# Designing a minibinder against flavin reductase

The target is flavin reductase from Actinomycetes.

Target sequence: MTVAVSSHSATSSATGIAPGRFKQAFRRYPAGVVVVTADAGLGPVGFTATSLTSLSLDPPLVSFAIGTTTSSWPHVERSASAVVNFLGADQQALATTFATSGIDRFAAPTNWRRLPQGEPVLDGVAGWMRLDIEQLVPAGDHRIVIARVVDSWLDEGRSPLLFHDGSYLAV

Starting binder sequence: MSEGMTEEEQFEALANLVQRLIEESKANPGASAEEANEAVRAALQAFAKSGPSAELFRRVQREIHRRLEAYLEEVERERQ

Predicted starting complex, target first:
């Protein structure tokens, strides 16, 4: 199916494709899995994301999306900095923890530490990037966070974690 | 601490407090950068609870990160 408009009489077509069809289409798109962590002075927060994008080399910019109804949004909105944690292929439990509402994501067994500037970083990850947050851009029920990469670390021996068709996968 | 102060006055007051905490750490031969960082984090936590606007709070954090980074670089140079 390459043109999906005709099979439904749903009223949501006035604003675009129906949400269920939108989600179904994106099940076809594999994504890398990261956890974004931050601390705006009220303790560490973090959330699993599959929306990380490389935007620019000069200056070095990335973007990611965060939903405005999530528990992390009030903290990210107030943060000047964050860390992107690249999850390794064996860290799907960590990805699940940081996607689960209503728990203390930083309690045991989560292993983490602070960078000297105070940002939380997760232990054992495949790498991380430290970010200075530059813009928060409205986009529907989300905000696009645009940030400059100011430091990084990589473990060249780790395979990445992927998300595809509702499941975590190893490469 | 924010009562009756403009946002600019609040920013300057907190930046000055952070600078004093850093200077006290430098003056104490037993002090560590981690102890200074903990004191600054406690000050930020107290400020966060006072209810500043998100924009003011981000501006404060950015200045504090800048000052801490400069301090940490100085400490690293002195260990050589």
């Amino acid at each position: 199916m390459t043109v999906a408009v005709s099979s439904h009489s749903a009223t949501s077509s006035a604003t675009g494709i129906a949400p269920g069809r939108f989600k179904q289409a994106f099940r076809r798109y594999p994504a890398g899995v990261v956890v974004v962590t931050a601390d705006a002075g009220l303790g560490p927060v973090g959330f699993t994301a599959t929306s990380l994008t490389s935007l620019s080399l000069d200056p070095p910019l990335v973007s990611f999306a965060i939903g405005t109804t999530t528990s992390s949004w009030p903290h990210v909105e107030r943060s000047a900095s964050a860390v992107v944690n690249f999850l390794g292929a064996d860290q799907q439990a960590l990805a699940t923890t940081f996607a689960t509402s209503g728990i203390d994501r930083f309690a045991a067994p989560t292993n983490w530490r602070r960078l000297p500037q105070g940002e939380p970083v997760l232990d054992g990850v495949a790498g991380w990037m430290r970010l200075d947050i530059e813009q928060l851009v409205p986009a529907g029920d989300h905000r696009i966070v645009i940030a400059r990469v100011v430091d990084s670390w990589l473990d060249e021996g780790r395979s990445p974690l992927l998300f595809h068709d509702g499941s975590y996968l190893a490469v | 601490m924010s009562e009756g102060m403009t946002e600019e006055e609040q920013f300057e007051a907190l930046a000055n407090l952070v600078q004093r905490l850093i200077e006290e750490s430098k003056a104490n031969p037993g002090a560590s950068a981690e102890e200074a960082n903990e004191a600054v984090r406690a000050a930020l936590q107290a400020f966060a609870k006072s209810g500043p606007s998100a924009e003011l709070f981000r501006r404060v954090q950015r200045e504090i990160h800048r000052r801490l980074e400069a301090y940490l670089e100085e400490v690293e140079r002195e260990r050589q």

All structures and binding effects described here are computed predictions rather than measurements.

## The contact faces of helices 2 and 3

Trial 1 makes F57A and R58L in the binder's helix 3, and is predicted to weaken binding relative to the starting design, our initial reference. There, F57 rests against target A40 and R78, while R58 lies along target R78 and S79 and hydrogen bonds to the E77 backbone. The variant has no reliable pose, plausibly because it gives up both the ring and the hydrogen bond donor.

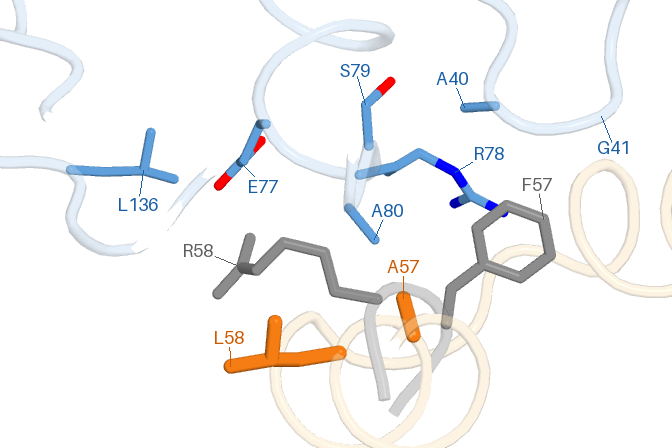
R58L and F57A overlaid on the reference pose near target A40, E77, R78 and S79, with old side chains gray, new ones orange and target residues blue. Here and below, any dashes link polar atoms that lie close in one sampled model; the text counts only contacts that most of the models share.

Trial 2 combines R41K, A48V and R62K, and comes out behind in the prediction. In the reference, binder R41 touches target R114 despite their like charges, A48 meets target L42, and R62 hydrogen bonds to the backbone of target I133. The substitutions look conservative, yet the variant cannot be placed with confidence, and none can be singled out.

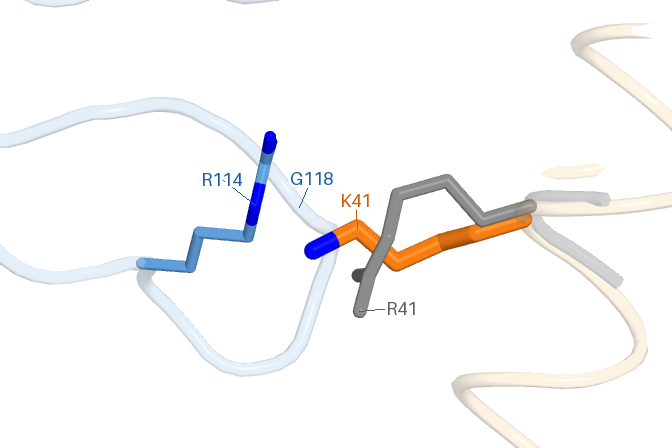
R41K overlaid on the reference pose beside target R114 and G118.

Trial 3, with V40I and Q45R in helix 2, is predicted to strengthen binding and becomes the reference. Binder Q45 only grazes target G41 and L42, whereas the longer arginine settles against G41. Binder position 40 makes no lasting target contact with either side chain, so any contribution from isoleucine is presumably indirect.

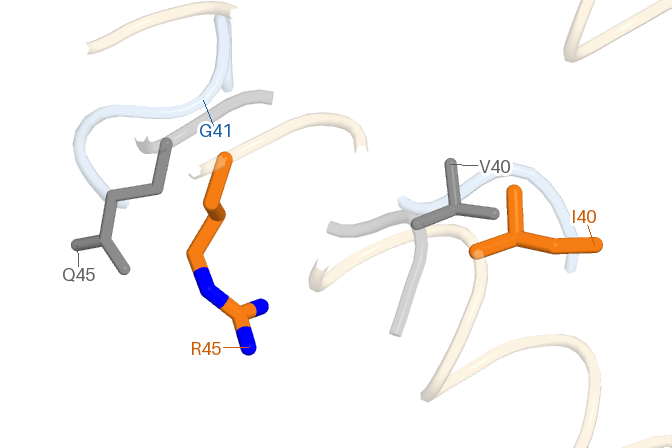
Q45R and V40I with target G41.

Trial 4 pairs R45Q with R58I and gives a much poorer predicted binder, with no dependable pose. Binder R45 had been lying against target G41, but the starting design docks with glutamine there, so suspicion falls more on R58I. A branched hydrocarbon cannot replace arginine's hydrogen bond to the target E77 backbone.

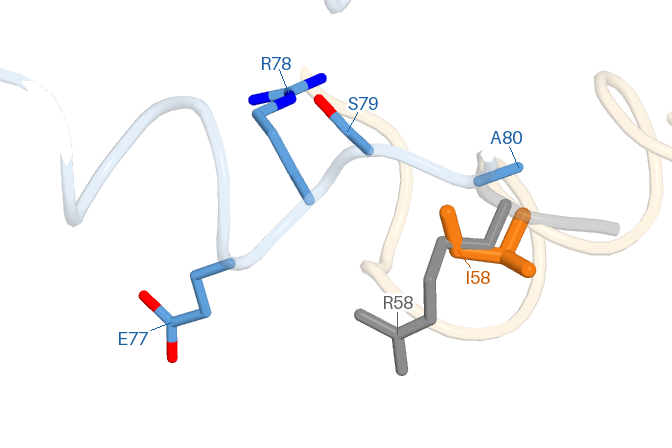
R58I overlaid on the reference pose beside target E77, R78, S79 and A80.

Trial 5 introduces F57D and R62Y, which together are expected to reduce affinity sharply. No convincing complex emerges, so we can only reason from the reference. Aspartate puts a small, charged group where a ring covered target A40 and R78, and tyrosine may be unable to reproduce arginine's bond to the target I133 backbone.

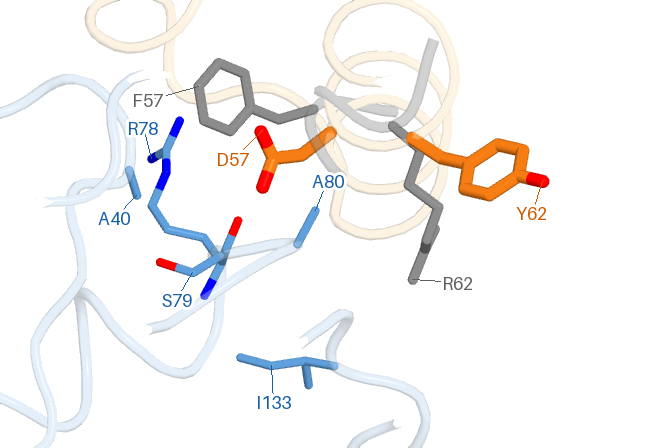
R62Y and F57D overlaid on the reference pose near target A40, R78, A80 and I133.

## Around the target loops at A40, A80 and Q117

Trial 6 makes S50Q and Q61H, comes out far ahead in the prediction, and becomes the reference. Binder Q61 hydrogen bonded to the backbones of target R78 and A80. Histidine keeps only the A80 bond, but its ring fits against target A40 and S79 as well as A80. Binder R41 and L44 also gain contact with target G41, and F57 with target L42. This suggests snugger seating on these loops, although Q50, which has no persistent target contact, may contribute too.

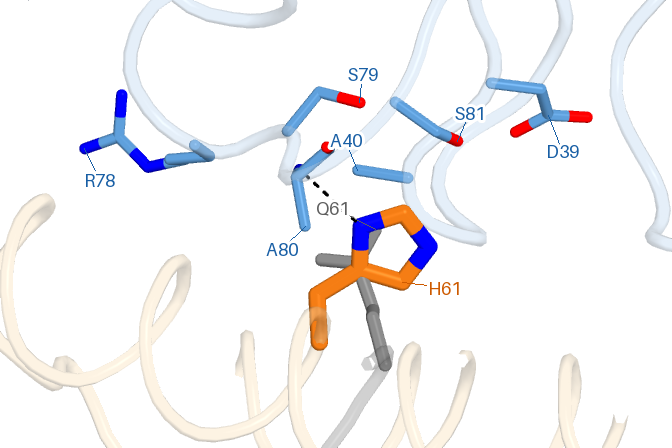
Q61H among target A40, R78, S79 and A80.

Trial 7, L44K with E69D, is computed to be strongly unfavorable. Binder L44 sat against target G41, whereas lysine merely brushes that loop and target Q117. D69 keeps the salt bridge to target R130 and adds a hydrogen bond to Q117. Meanwhile binder R41 loses target G41, and binder H65 leaves target S81 for new contacts with the Q117 backbone and E119. The added polar bonds apparently fail to make up for the lost packing.

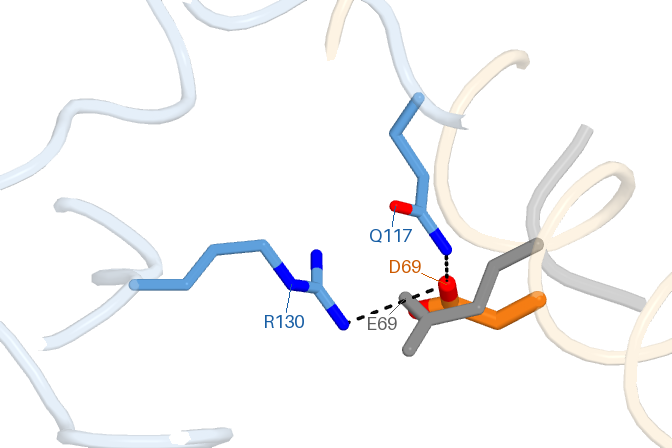
E69D with target Q117 and R130.

Trial 8 brings together R41L, A54Y and R58L, and is predicted to weaken binding greatly. The variant has no trustworthy pose. In the reference, the small binder A54 sits against target E77 and R78, where tyrosine might be crowded. The leucines also replace arginines that reached target G41 and R114 from helix 2, and target E77 to S79 and L136 from helix 3.

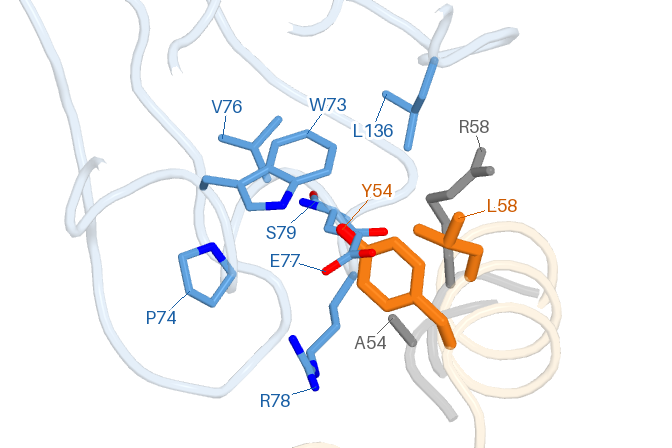
A54Y and R58L overlaid on the reference pose near target E77, R78, S79 and L136.

Trial 9 makes N37S and R41F, giving a poorer predicted binder. The shorter serine loses asparagine's hydrogen bond to the target P116 backbone. Phenylalanine removes the like-charge pairing with target R114 and lies against target A40, Q117 and G118 instead. At target G41, binder R45 gains contact and L44 loses it. Any relief of repulsion seems insufficient to offset these losses.

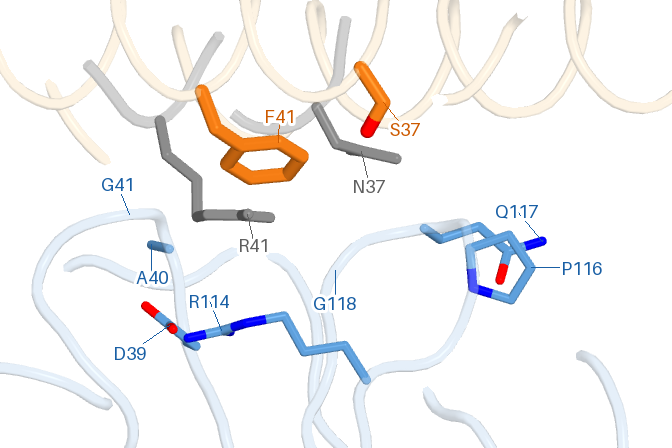
R41F and N37S near target A40, R114, P116, Q117 and G118.

## Along target R78 and L42

Trial 10, combining R45H and R58V, falls far behind in the prediction and yields no clear binding mode. Binder R45 only skims target G41 and L42 in the current reference, whereas R58 bonds to the target E77 backbone and lies across R78, S79 and L136. The short valine is therefore the likelier cause.

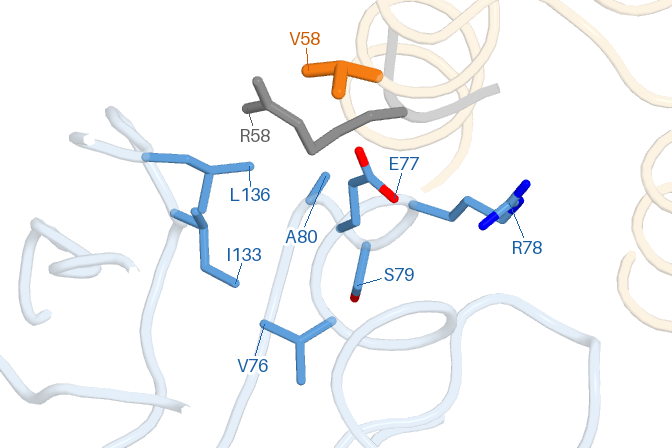
R58V overlaid on the reference pose near target E77, R78, S79 and L136.

Trial 11 makes F57Y and L68M, leaving predicted binding essentially unchanged, so the reference stays. Tyrosine preserves the ring's contacts with target A40, L42 and R78 and adds a hydrogen bond to the A40 backbone. Methionine gives up leucine's contact with target Q117. The effects may cancel, or both may be small.

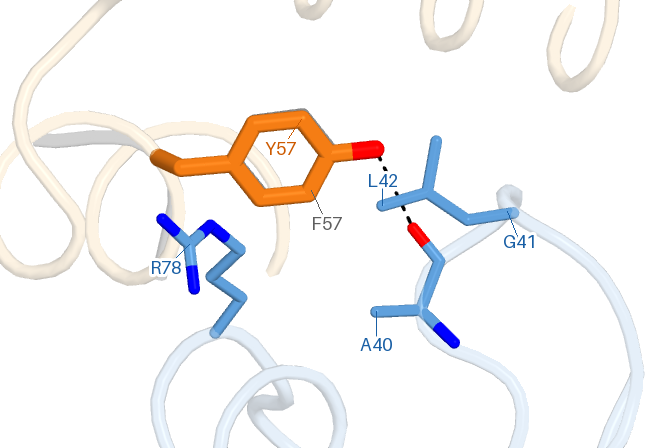
F57Y with target A40, G41, L42 and R78.

Trial 12 pairs R58E with H61V and is expected to reduce affinity substantially. The binder's placement becomes uncertain. Glutamate cannot donate arginine's hydrogen bond and would bring negative charge near target E77. Valine lacks both the flat ring that fitted target A40, S79 and A80 and a nitrogen to bond with the A80 backbone.

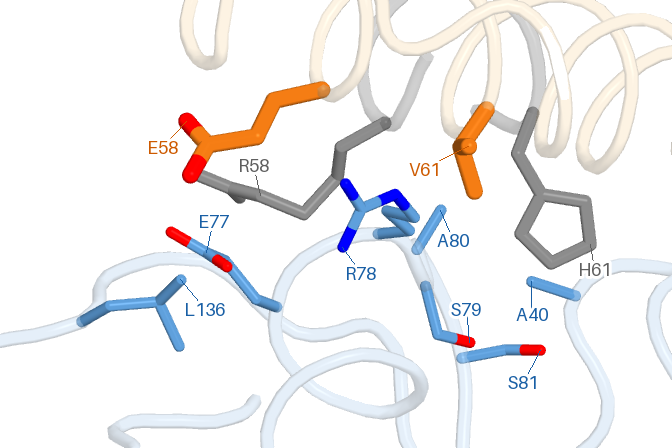
H61V and R58E overlaid on the reference pose near target A40, E77, S79 and A80.

Trial 13, with R41K, A48V and R58S, is computed to be highly unfavorable, again without a reliable pose. Serine is probably too short to span target E77 to L136 as binder R58 does. However, R41K and A48V, facing target R114 and L42, also appeared in trial 2 and may share responsibility.

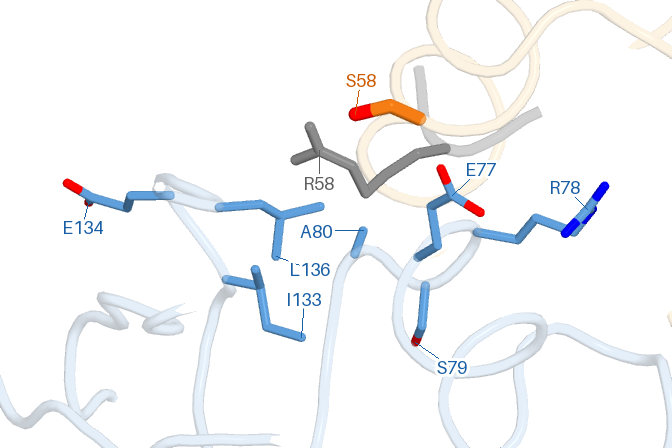
R58S overlaid on the reference pose near target E77, R78, S79 and L136.

## Toward the target strands at S81, E119 and R130

Trial 14 combines A48H, R62K and H65Q, is expected to enhance affinity, and becomes the reference. Binder A48 hardly reached target L42, while histidine contacts both L42 and R78. Q65 keeps the hydrogen bond to target E119 and trades packing against S81 and Q117 for a hydrogen bond to S81. K62 stays against target A80 but loses the I133 backbone bond, and binder R58 switches its own bond from target E77 to I133. Better filling at binder position 48 and better polar pairing at 65 are both plausible explanations, though neither is isolated.

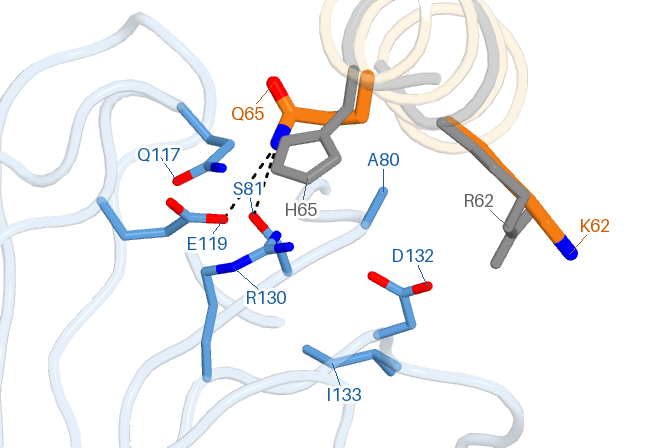
H65Q and R62K near target A80, S81, E119 and I133.

Trial 15 makes A33I, F57Y and E69S, comes out about level in the prediction, and is not carried forward. Binder I33 just grazes target P116, and Y57 again bonds to the target A40 backbone. S69 loses the salt bridge to target R130, while binder R58 and Q65 gain bonds to the backbones of target S79 and Q117, respectively. The salt bridge thus appears dispensable, at least alongside these gains.

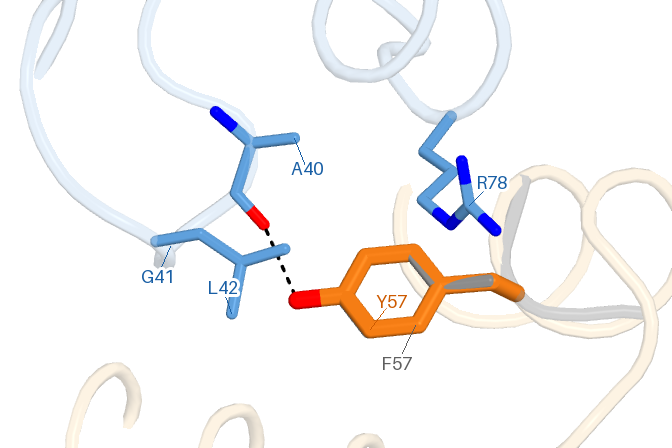
F57Y beside target A40, G41, L42 and R78.

## The whole interface

The best design comes from trial 14 and carries V40I, Q45R, A48H, S50Q, Q61H, R62K and H65Q. It is a far better predicted binder than the start, with a confidently modelled interface.

Final sequence: MSEGMTEEEQFEALANLVQRLIEESKANPGASAEEANEAIRAALRAFHKQGPSAELFRRVHKEIQRRLEAYLEEVERERQ

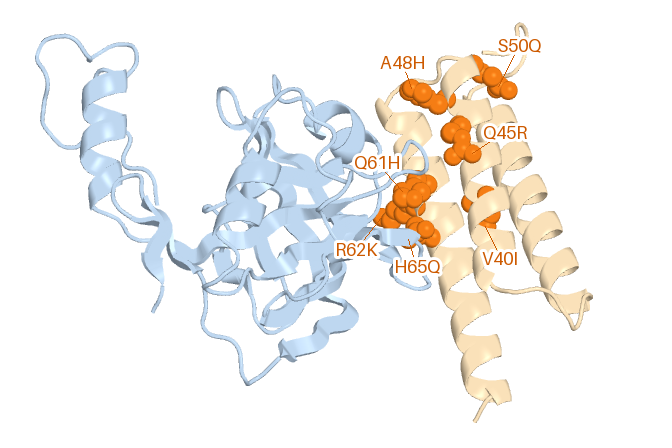
The final complex, with the target pale blue, the binder pale orange and side chains that differ from the start as orange spheres.

The predictions favor a binder that packs closely over the target's loops and hydrogen bonds to their backbone, though substitutions always came in groups, so individual preferences are inferred. On binder helix 3, they favor a small residue at 54, phenylalanine or tyrosine at 57, arginine at 58 and histidine at 61, together covering target A40, L42 and E77 to A80. Lysine is accommodated at binder position 62, and glutamine at 65 suits target S81 and E119. Farther along, binder L68 and L72 cover target Q117 and P116, while the E69 salt bridge seems more negotiable.

On binder helix 2, the favored set is asparagine at 37 for the target P116 backbone, arginine at 41 and leucine at 44 against target G41, and arginine at 45 and histidine at 48 against target L42.

The clearest thing to avoid is replacing binder R58, since every variant that does so loses predicted affinity and a reliable pose. The predictions also disfavor combinations that put charge at binder position 44 or 57, add bulk at 54, shorten 37, replace R41, or strip the ring from 57 or 61. Extra hydrogen bonds do not reliably improve predicted binding when packing is lost alongside them.